Mutating an antibody Fv against a periplasmic protein

Target sequence: MAAARVAFEANVDGREVWCSVSLDALNDHFGNNGTSSHDLLSAFEGGRVQIEEAARRALERNHGQSVELETNDFKTSRSM

Starting Fv: VH: EVKLVESGGGLVQPGGSRKLSCAASGFTFSDYHMAWVRQAPGKGPEWVAFINSNGNKKYYADTVTGRFTISRENAKNTLYLEMSSLRSEDTAMYYCARLPPGGSPPPVMLYWGQGTSVTVSS VL: DVVMTQTPLSLPVSLGDQASISCRSSQSLHLSGQPTYLHWYLQKPGQSPKLLIYKVSNRFSGVPDRFSGSGSGTDFTLKISRVEAEDLGVYFCSQTLVLPWTFGGGTKLEIK

A model of the two together, with the target as the first chain:
Amino acid sequence: MAAARVAFEANVDGREVWCSVSLDALNDHFGNNGTSSHDLLSAFEGGRVQIEEAARRALERNHGQSVELETNDFKTSRSM
Amino acid sequence: EVKLVESGGGLVQPGGSRKLSCAASGFTFSDYHMAWVRQAPGKGPEWVAFINSNGNKKYYADTVTGRFTISRENAKNTLYLEMSSLRSEDTAMYYCARLPPGGSPPPVMLYWGQGTSVTVSS
Amino acid sequence: DVVMTQTPLSLPVSLGDQASISCRSSQSLHLSGQPTYLHWYLQKPGQSPKLLIYKVSNRFSGVPDRFSGSGSGTDFTLKISRVEAEDLGVYFCSQTLVLPWTFGGGTKLEIK
């Protein structure tokens, strides 16, 4: 399961682009402790807002092409 | 016309190595994510590996991780699959496949080549 | 891994019959606010697979409207309203929601 990822769609300027987020990122940031595909999808749902925000930022840097989100693509939730 | 032509298959002994190639034409190769998919006789297809358009992201099925390497040469319009430590369960037709353009959803193997056969037999 | 299970394994038909092929996933493919990445392919004898239906119900370019897809969650169906000779072959469902991407074992559509 180390290579496990969840695919999802983001919209950039009216164009749909698919993205993905890794198991490691879901474990590190959204409390996924299981290894089943069911647990993976549940962690995605719980972290959806942050995942979608990270995807939008990464897509802007990647000119609207698909992005593969990793642990380091997520901000710490500390207030500035 | 989109055209994908695999080559490099054949008979190989267990523990052996083989490098497959996929020659692409009819589209701007560097704009597309690519994959390898294999199909054992009488079975459903099995996704093997993925590589993004510039080659900096690669993912593998657990069944091949550590033994297979996907790569691409965008200047030559060619996708590769290097296979090592081959086993009888790797016997299959190997297809290269192109995903939809520019990261367009869904991530689906949209165009498939004709395949090249790899047989691992003692 | 998400396991895709197809039934039946073989589907004998007469030309002009309706055909129905089932695909079940080992877990739901539903994500709130997202399309369902469930797809169908046809592999005719001696050919590589060709995409028929993507995202459950969308026909790929050039696919006749006698093909329709439906379903949600874990249960999906491909229907062919009037089977023609060119429709014979092996049908596969596939999911691309979760890596590793997986396919069903196939349903062979063949003449009685």

The starting Fv lay across the target's strand residues R5, A7, E9 and W18. Its light chain (LC) also covered a helical face around L41, F44 and R48, while its heavy chain (HC) reached loop residues S66, E68 and E70. Binder residues are marked HC or LC and numbered sequentially along each chain; unmarked residues are the target's. All structures and binding outcomes here were predicted by computer, not measured. Each trial mutated the best design so far, the incumbent, and was compared with it.

Trial 1. HC G103→L / LC Q34→H / LC L97→Y. HC G103 and LC L97 made backbone hydrogen bonds with W18 and A7, respectively, and LC Q34 lay against F8 and E9, bonding to the E9 backbone. Predicted outcome: a large loss of affinity. No reliable complex emerged. Bulkier side chains may have crowded the backbone pairings.

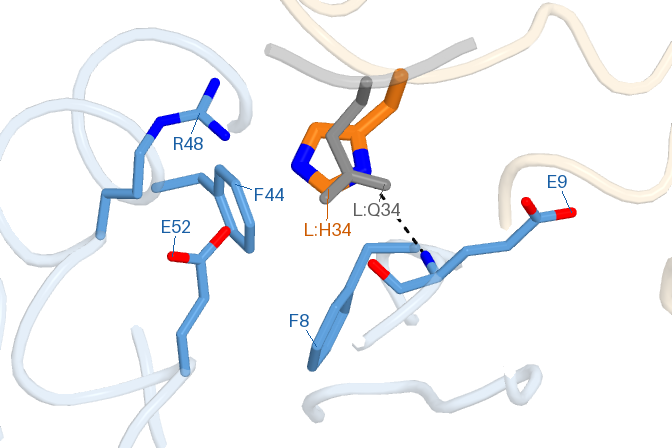
LC Q34→H near F8, E9 and R48, with the old side chain gray, the new one orange and target residues blue. Throughout, dashed lines are the polar contacts of just the one model drawn; some don't hold up in repeat predictions, and the text doesn't count them.

Trial 2. HC S104→W / HC P105→H / LC S32→K. HC S104 grazed W18, HC P105 rested on E9, E16 and V17, and the LC S32 backbone bonded to E45 and R48. The computed verdict was a loss. Both new HC rings made only glancing contact, and HC G103 lost its bond to W18. LC K32 put a positive charge beside R48, probably an unfavorable pairing.

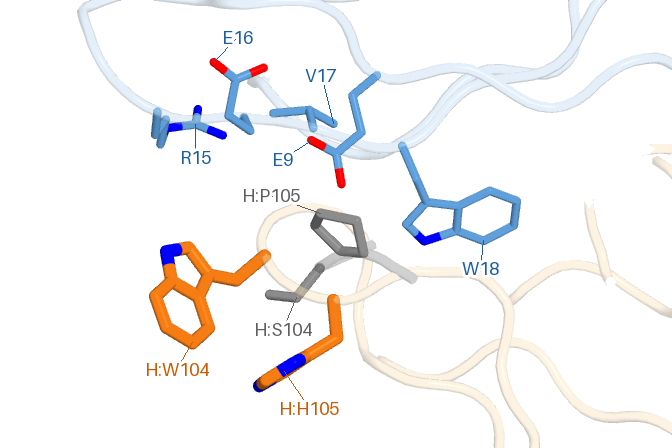
HC S104→W / HC P105→H near E9, E16 and W18.

Trial 3. HC Y59→L / LC L97→E. HC Y59 lay against R5 and E68, and LC L97 against L41. When introduced, the pair severely impaired predicted binding. The complex could not be placed with confidence. A carboxylate beside nonpolar L41 was a plausible cause, though it was not tested alone.

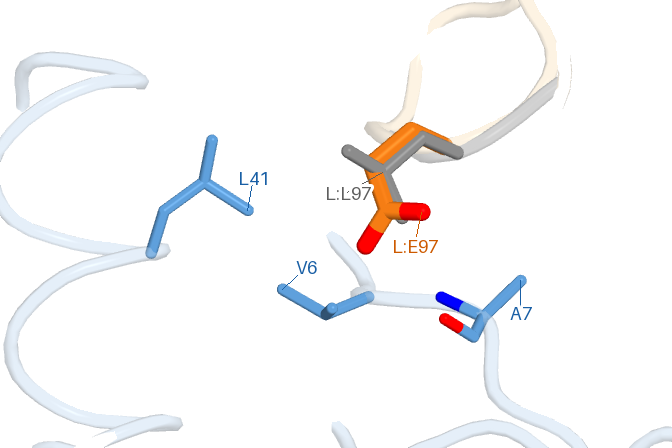
LC L97→E, overlaid on the incumbent's pose, near V6, A7 and L41.

Trial 4. HC G102→T / LC P35→R. HC G102 skimmed Q65 and S66, and LC P35 rested on E9. The mutations gave a lower predicted affinity. HC T102 met Q65, and LC R35 touched E9 without forming a salt bridge. LC S32 lost its bond to R48 and LC Q34 its packing on E9, suggesting that replacing the proline had disturbed their loop.

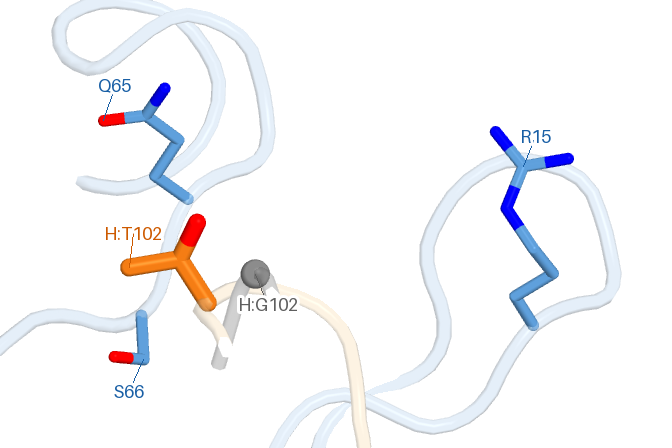
HC G102→T near R15, Q65 and S66.

Trial 5. HC Y59→F / LC V98→I. The old residues contacted R5 and E68 (HC Y59) and L41 (LC V98). Predicted outcome: a gain of affinity, making this variant the incumbent. Both new residues kept the same partners, so the contacts did not explain the gain. A more nonpolar surface may have helped.

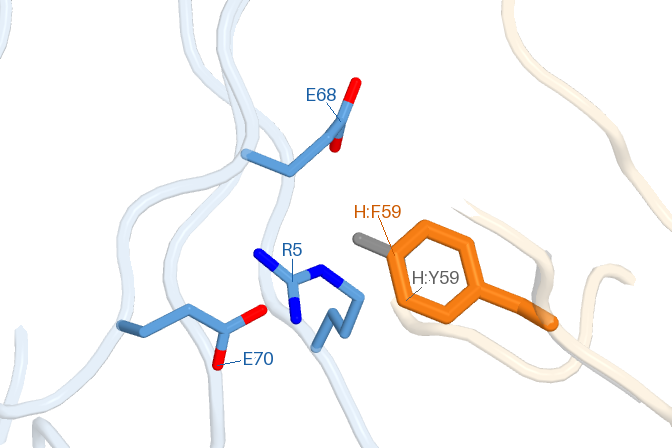
HC Y59→F near R5, E68 and E70.

Trial 6. LC Q34→G / LC Y37→A. Both old residues packed against the A7–E9 strand and hydrogen-bonded to E9. The computed verdict was a heavy loss. No dependable pose remained, probably because the truncations removed two side chains holding the same strand.

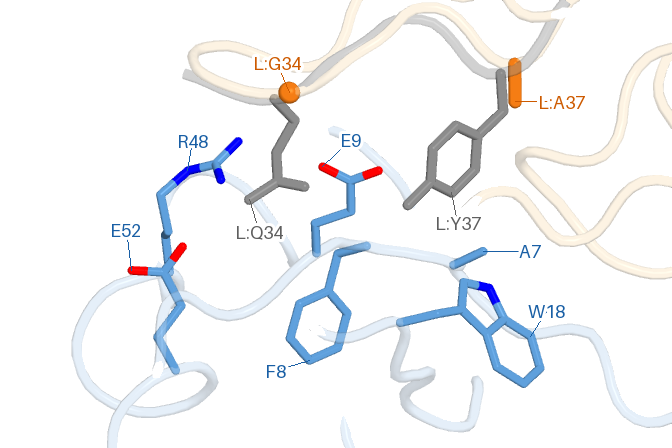
LC Q34→G / LC Y37→A near A7, F8 and E9.

Trial 7. HC S104→V / LC I98→F. HC S104 brushed W18, and LC I98 touched L41. These mutations left predicted binding about the same, and the incumbent stood. HC V104 remained peripheral. LC F98 reached A3, V6, S37 and L41, but LC L97 lost L41, so the ring may have traded one contact for others.

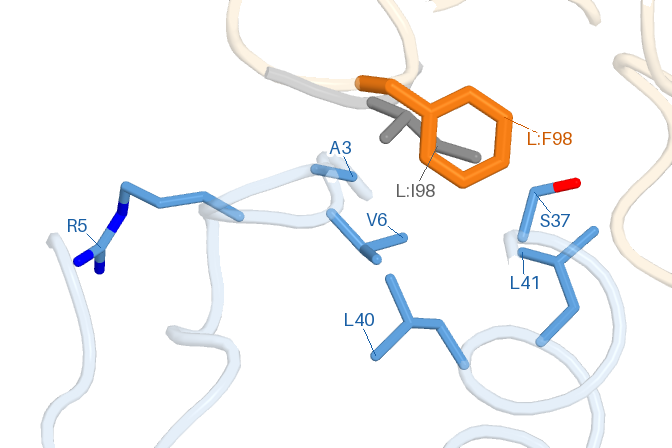
LC I98→F near A3, V6, S37 and L41.

Trial 8. HC F59→I / HC L99→I / LC L99→R. HC F59 contacted R5 and E68, HC L99 grazed W18, and LC L99 lay along R5, paired with its backbone. Predicted affinity improved, and the variant became the incumbent. LC R99 kept the pairing, added A3 and A4, and formed a salt bridge with E68, which may have outweighed its closeness to positive R5. HC I59 also reached A3, while HC I99 still only grazed W18. No mutation could be credited alone.

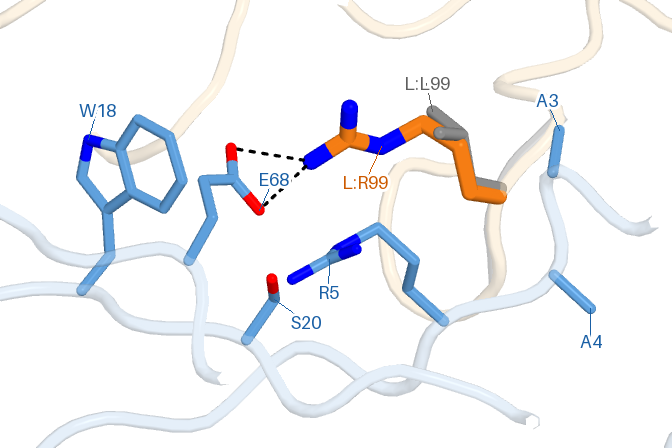
LC L99→R near A3, A4, R5 and E68.

Trial 9. HC I99→Q / LC L31→Y. HC I99 brushed W18, and LC L31 sat against L41, F44 and E45. Predicted outcome: a large loss of affinity. LC Y31 kept L41 and F44 and bonded to the A7 backbone. HC Q99 stayed marginal, but nearby HC P100 and HC P101 lost contacts with W18 and Q65. Either an unsettled HC loop or a hydroxyl in a nonpolar patch could have been responsible.

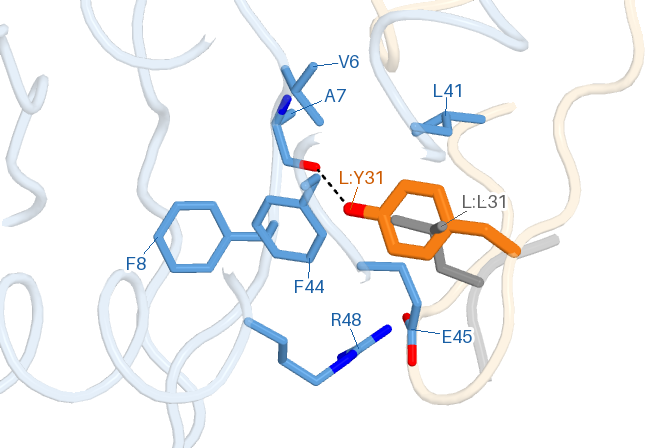
LC L31→Y near A7, L41 and F44.

Trial 10. HC K57→Q / HC G103→N / LC L31→F. HC K57 touched E68 and formed a salt bridge with E70, HC G103 now paired with the E16 backbone, and LC L31 contacted L41, F44 and E45. The computed verdict was a gain, and all three were carried forward. HC Q57 hydrogen-bonded to E70 and the E68 backbone, while HC N103 made only light contact. LC F31 met V6, L41 and F44, a hydrophobic cluster that likely suited a ring with no hydroxyl.

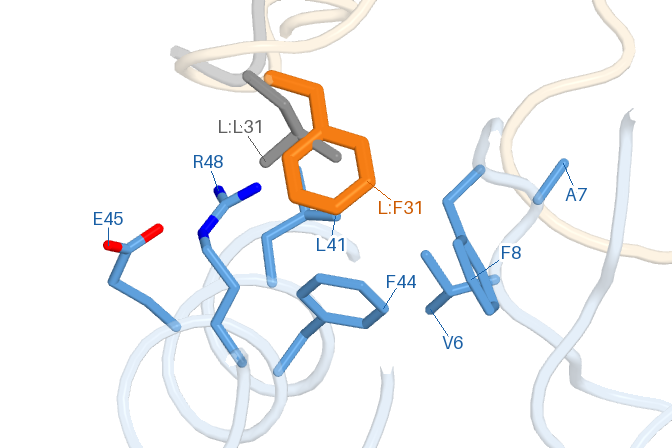
LC L31→F near V6, L41 and F44.

Trial 11. HC H33→D / HC P101→R / HC V108→A. HC H33 rested on W18 and HC P101 on Q65, both bonding to S66; HC V108 had no stable contact. Together the mutations greatly weakened predicted binding. HC D33 lay near the like-charged E68, HC R101 only skimmed Q65 and S66, and HC A108 stayed off the target. HC I59 also lost E68. Repulsion or a change in loop shape may have contributed.

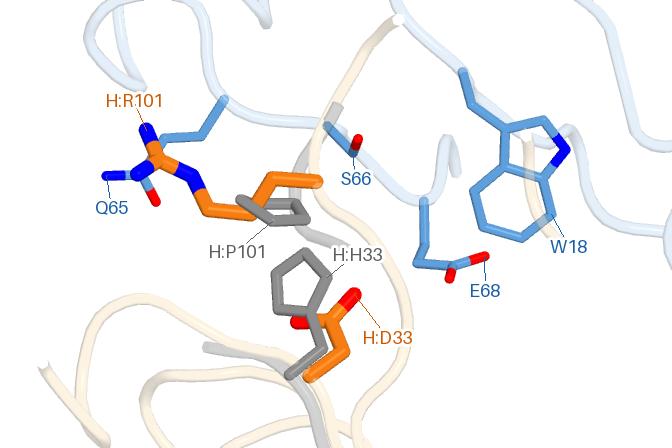
HC H33→D / HC P101→R near W18, Q65, S66 and E68.

Trial 12. HC H33→S / LC F31→I / LC R99→L. HC H33 contacted W18 and S66, LC F31 the hydrophobic cluster, and LC R99 both A3–R5 and E68. The resulting affinity was predicted to be much lower. HC S33 fell out of contact, LC I31 missed V6, and LC L99 kept only R5. The shorter side chains apparently gave up reach at all three sites.

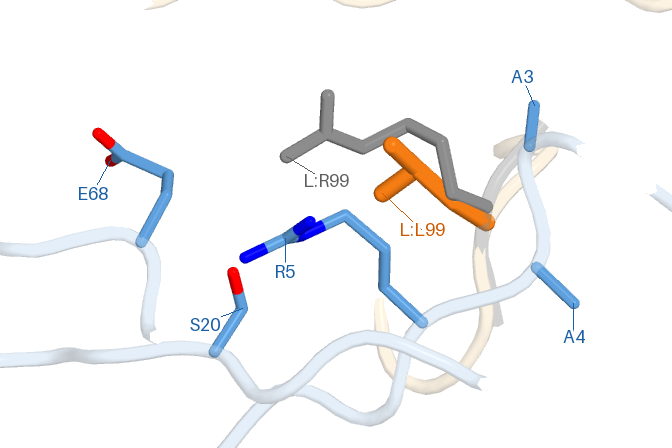
LC R99→L near A3, A4, R5 and E68.

Trial 13. HC Q57→S / LC Q27→M / LC F31→K. HC Q57 bonded to E68 and E70, LC Q27 bonded to S37, and LC F31 covered V6, L41 and F44. Predicted outcome: a large loss of affinity. The model found no convincing pose. Losing both glutamines' hydrogen bonds while placing a charge in the hydrophobic cluster was a likely explanation.

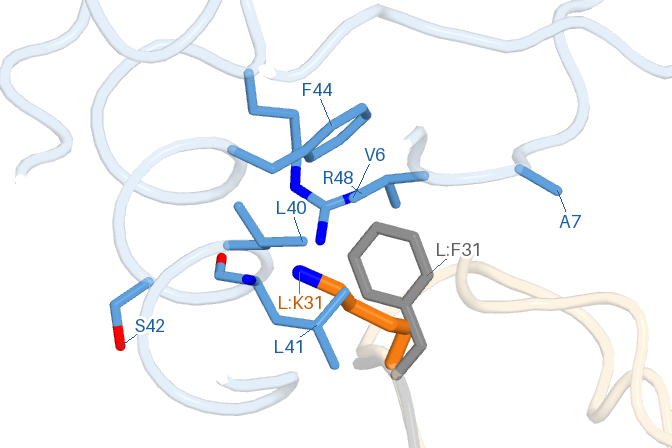
LC F31→K, overlaid on the incumbent's pose, near V6, L41 and F44.

Trial 14. LC F31→Y / LC Y37→R / LC I98→L. LC F31 occupied the cluster, LC Y37 touched A7, and LC I98 now lay against S37 and L40. The computed verdict was a steep loss. The pose was too uncertain to interpret. As in trial 9, tyrosine at LC 31 accompanied a loss, which cast suspicion on its hydroxyl without isolating it.

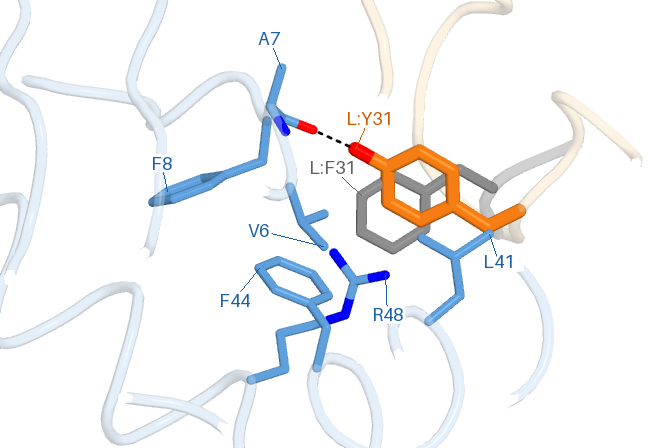
LC F31→Y near V6, F8, L41 and F44.

Trial 15. HC P100→K / LC S32→F / LC R99→E. The HC P100 and LC S32 backbones bonded to W18 and R48, respectively, and LC R99 paired with R5 and bridged to E68. When introduced, the three sharply impaired predicted binding. No trustworthy complex formed. The charge reversal would have set a glutamate against E68, and the other mutations may have distorted their loops.

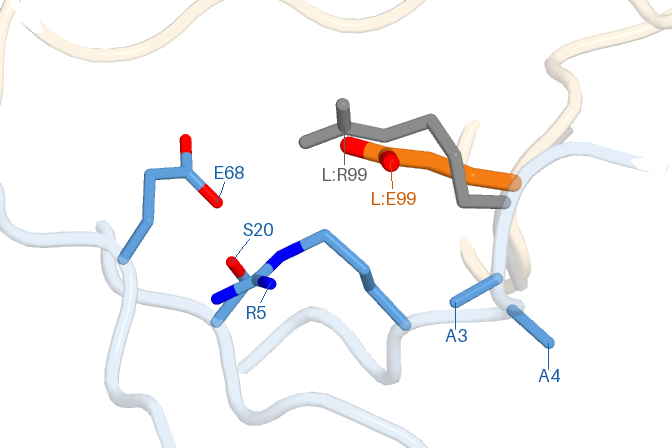
LC R99→E near R5, S20 and E68.

Trial 16. HC F50→L / HC P107→H / LC Y37→R. HC F50 contacted W18 and E68, HC P107 contacted W18, and LC Y37 touched A7. The variant's predicted affinity was far lower. LC R37 gained F8 and a salt bridge with E9, and HC H107 kept W18. However, HC L50 lost contact, HC H33 left W18, and HC Q57 and HC I59 no longer packed on E68. The new salt bridge apparently could not repay this loosening.

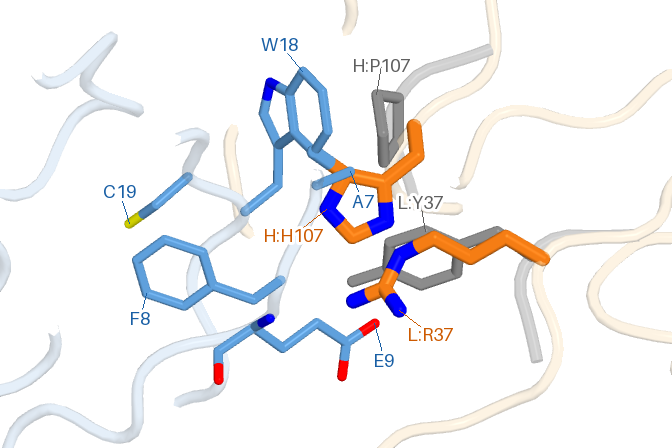
HC P107→H / LC Y37→R near A7, E9 and W18.

Trial 17. HC H33→D / HC P101→R / HC L110→D. HC H33 and HC P101 again held W18, Q65 and S66, and HC L110 had no lasting target contact. Predicted outcome: a gain of affinity, giving a new incumbent. HC D33 and HC R101 made only faint contact, and HC D110 none. HC G102 and HC N103 engaged R15, and HC S104 bonded to E9, while some other bonds to E9, W18 and E70 lapsed. This variant differed from trial 11 only at HC 108 and HC 110, both off the interface, so the contrast probably arose indirectly, through the shape of CDR-H3.

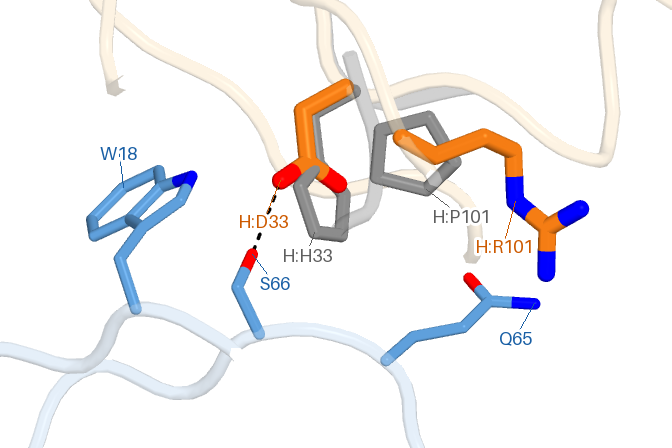
HC H33→D / HC P101→R near W18, Q65 and S66, with the earlier binder overlaid on the variant's pose.

The best design was that of trial 17, with a confidently modelled interface and far better predicted binding than the start. It carried HC D33, HC Q57, HC I59, HC I99, HC R101, HC N103, HC D110, LC F31, LC I98 and LC R99.

Final Fv: VH: EVKLVESGGGLVQPGGSRKLSCAASGFTFSDYDMAWVRQAPGKGPEWVAFINSNGNQKIYADTVTGRFTISRENAKNTLYLEMSSLRSEDTAMYYCARIPRGNSPPPVMDYWGQGTSVTVSS VL: DVVMTQTPLSLPVSLGDQASISCRSSQSLHFSGQPTYLHWYLQKPGQSPKLLIYKVSNRFSGVPDRFSGSGSGTDFTLKISRVEAEDLGVYFCSQTLIRPWTFGGGTKLEIK

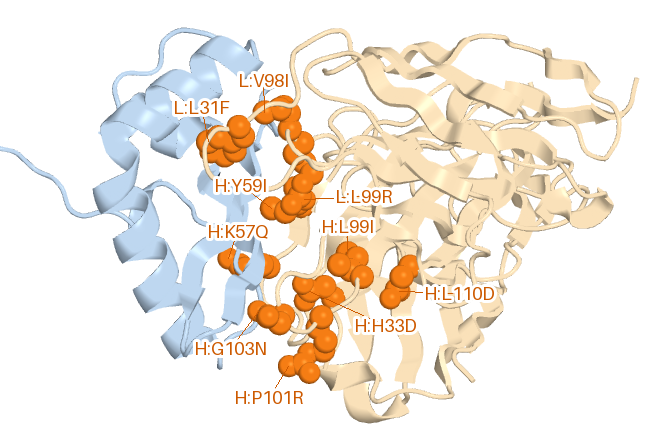
The final complex, with the target pale blue, the binder pale orange and side chains differing from the start as orange spheres.

The predictions favored a binder that paired its backbone with the target's R5 and A7 through LC 99 and LC 97, and with E16 through CDR-H3. They favored phenylalanine at LC 31 for the V6, F8, L41 and F44 cluster, a hydrophobic residue at LC 98, and LC Q34 and LC Y37 along the A7–E9 strand. Around E68 they favored arginine at LC 99, glutamine at HC 57 and a nonpolar residue at HC 59, with HC F50 and HC P107 covering W18.

They disfavored variants with a charge or hydroxyl at LC 31, glutamate at LC 97 or LC 99, lysine beside R48, or smaller side chains at LC 34, LC 37 and HC 50. Because every trial combined mutations, these preferences were inferences about sets of changes rather than proof for any single position.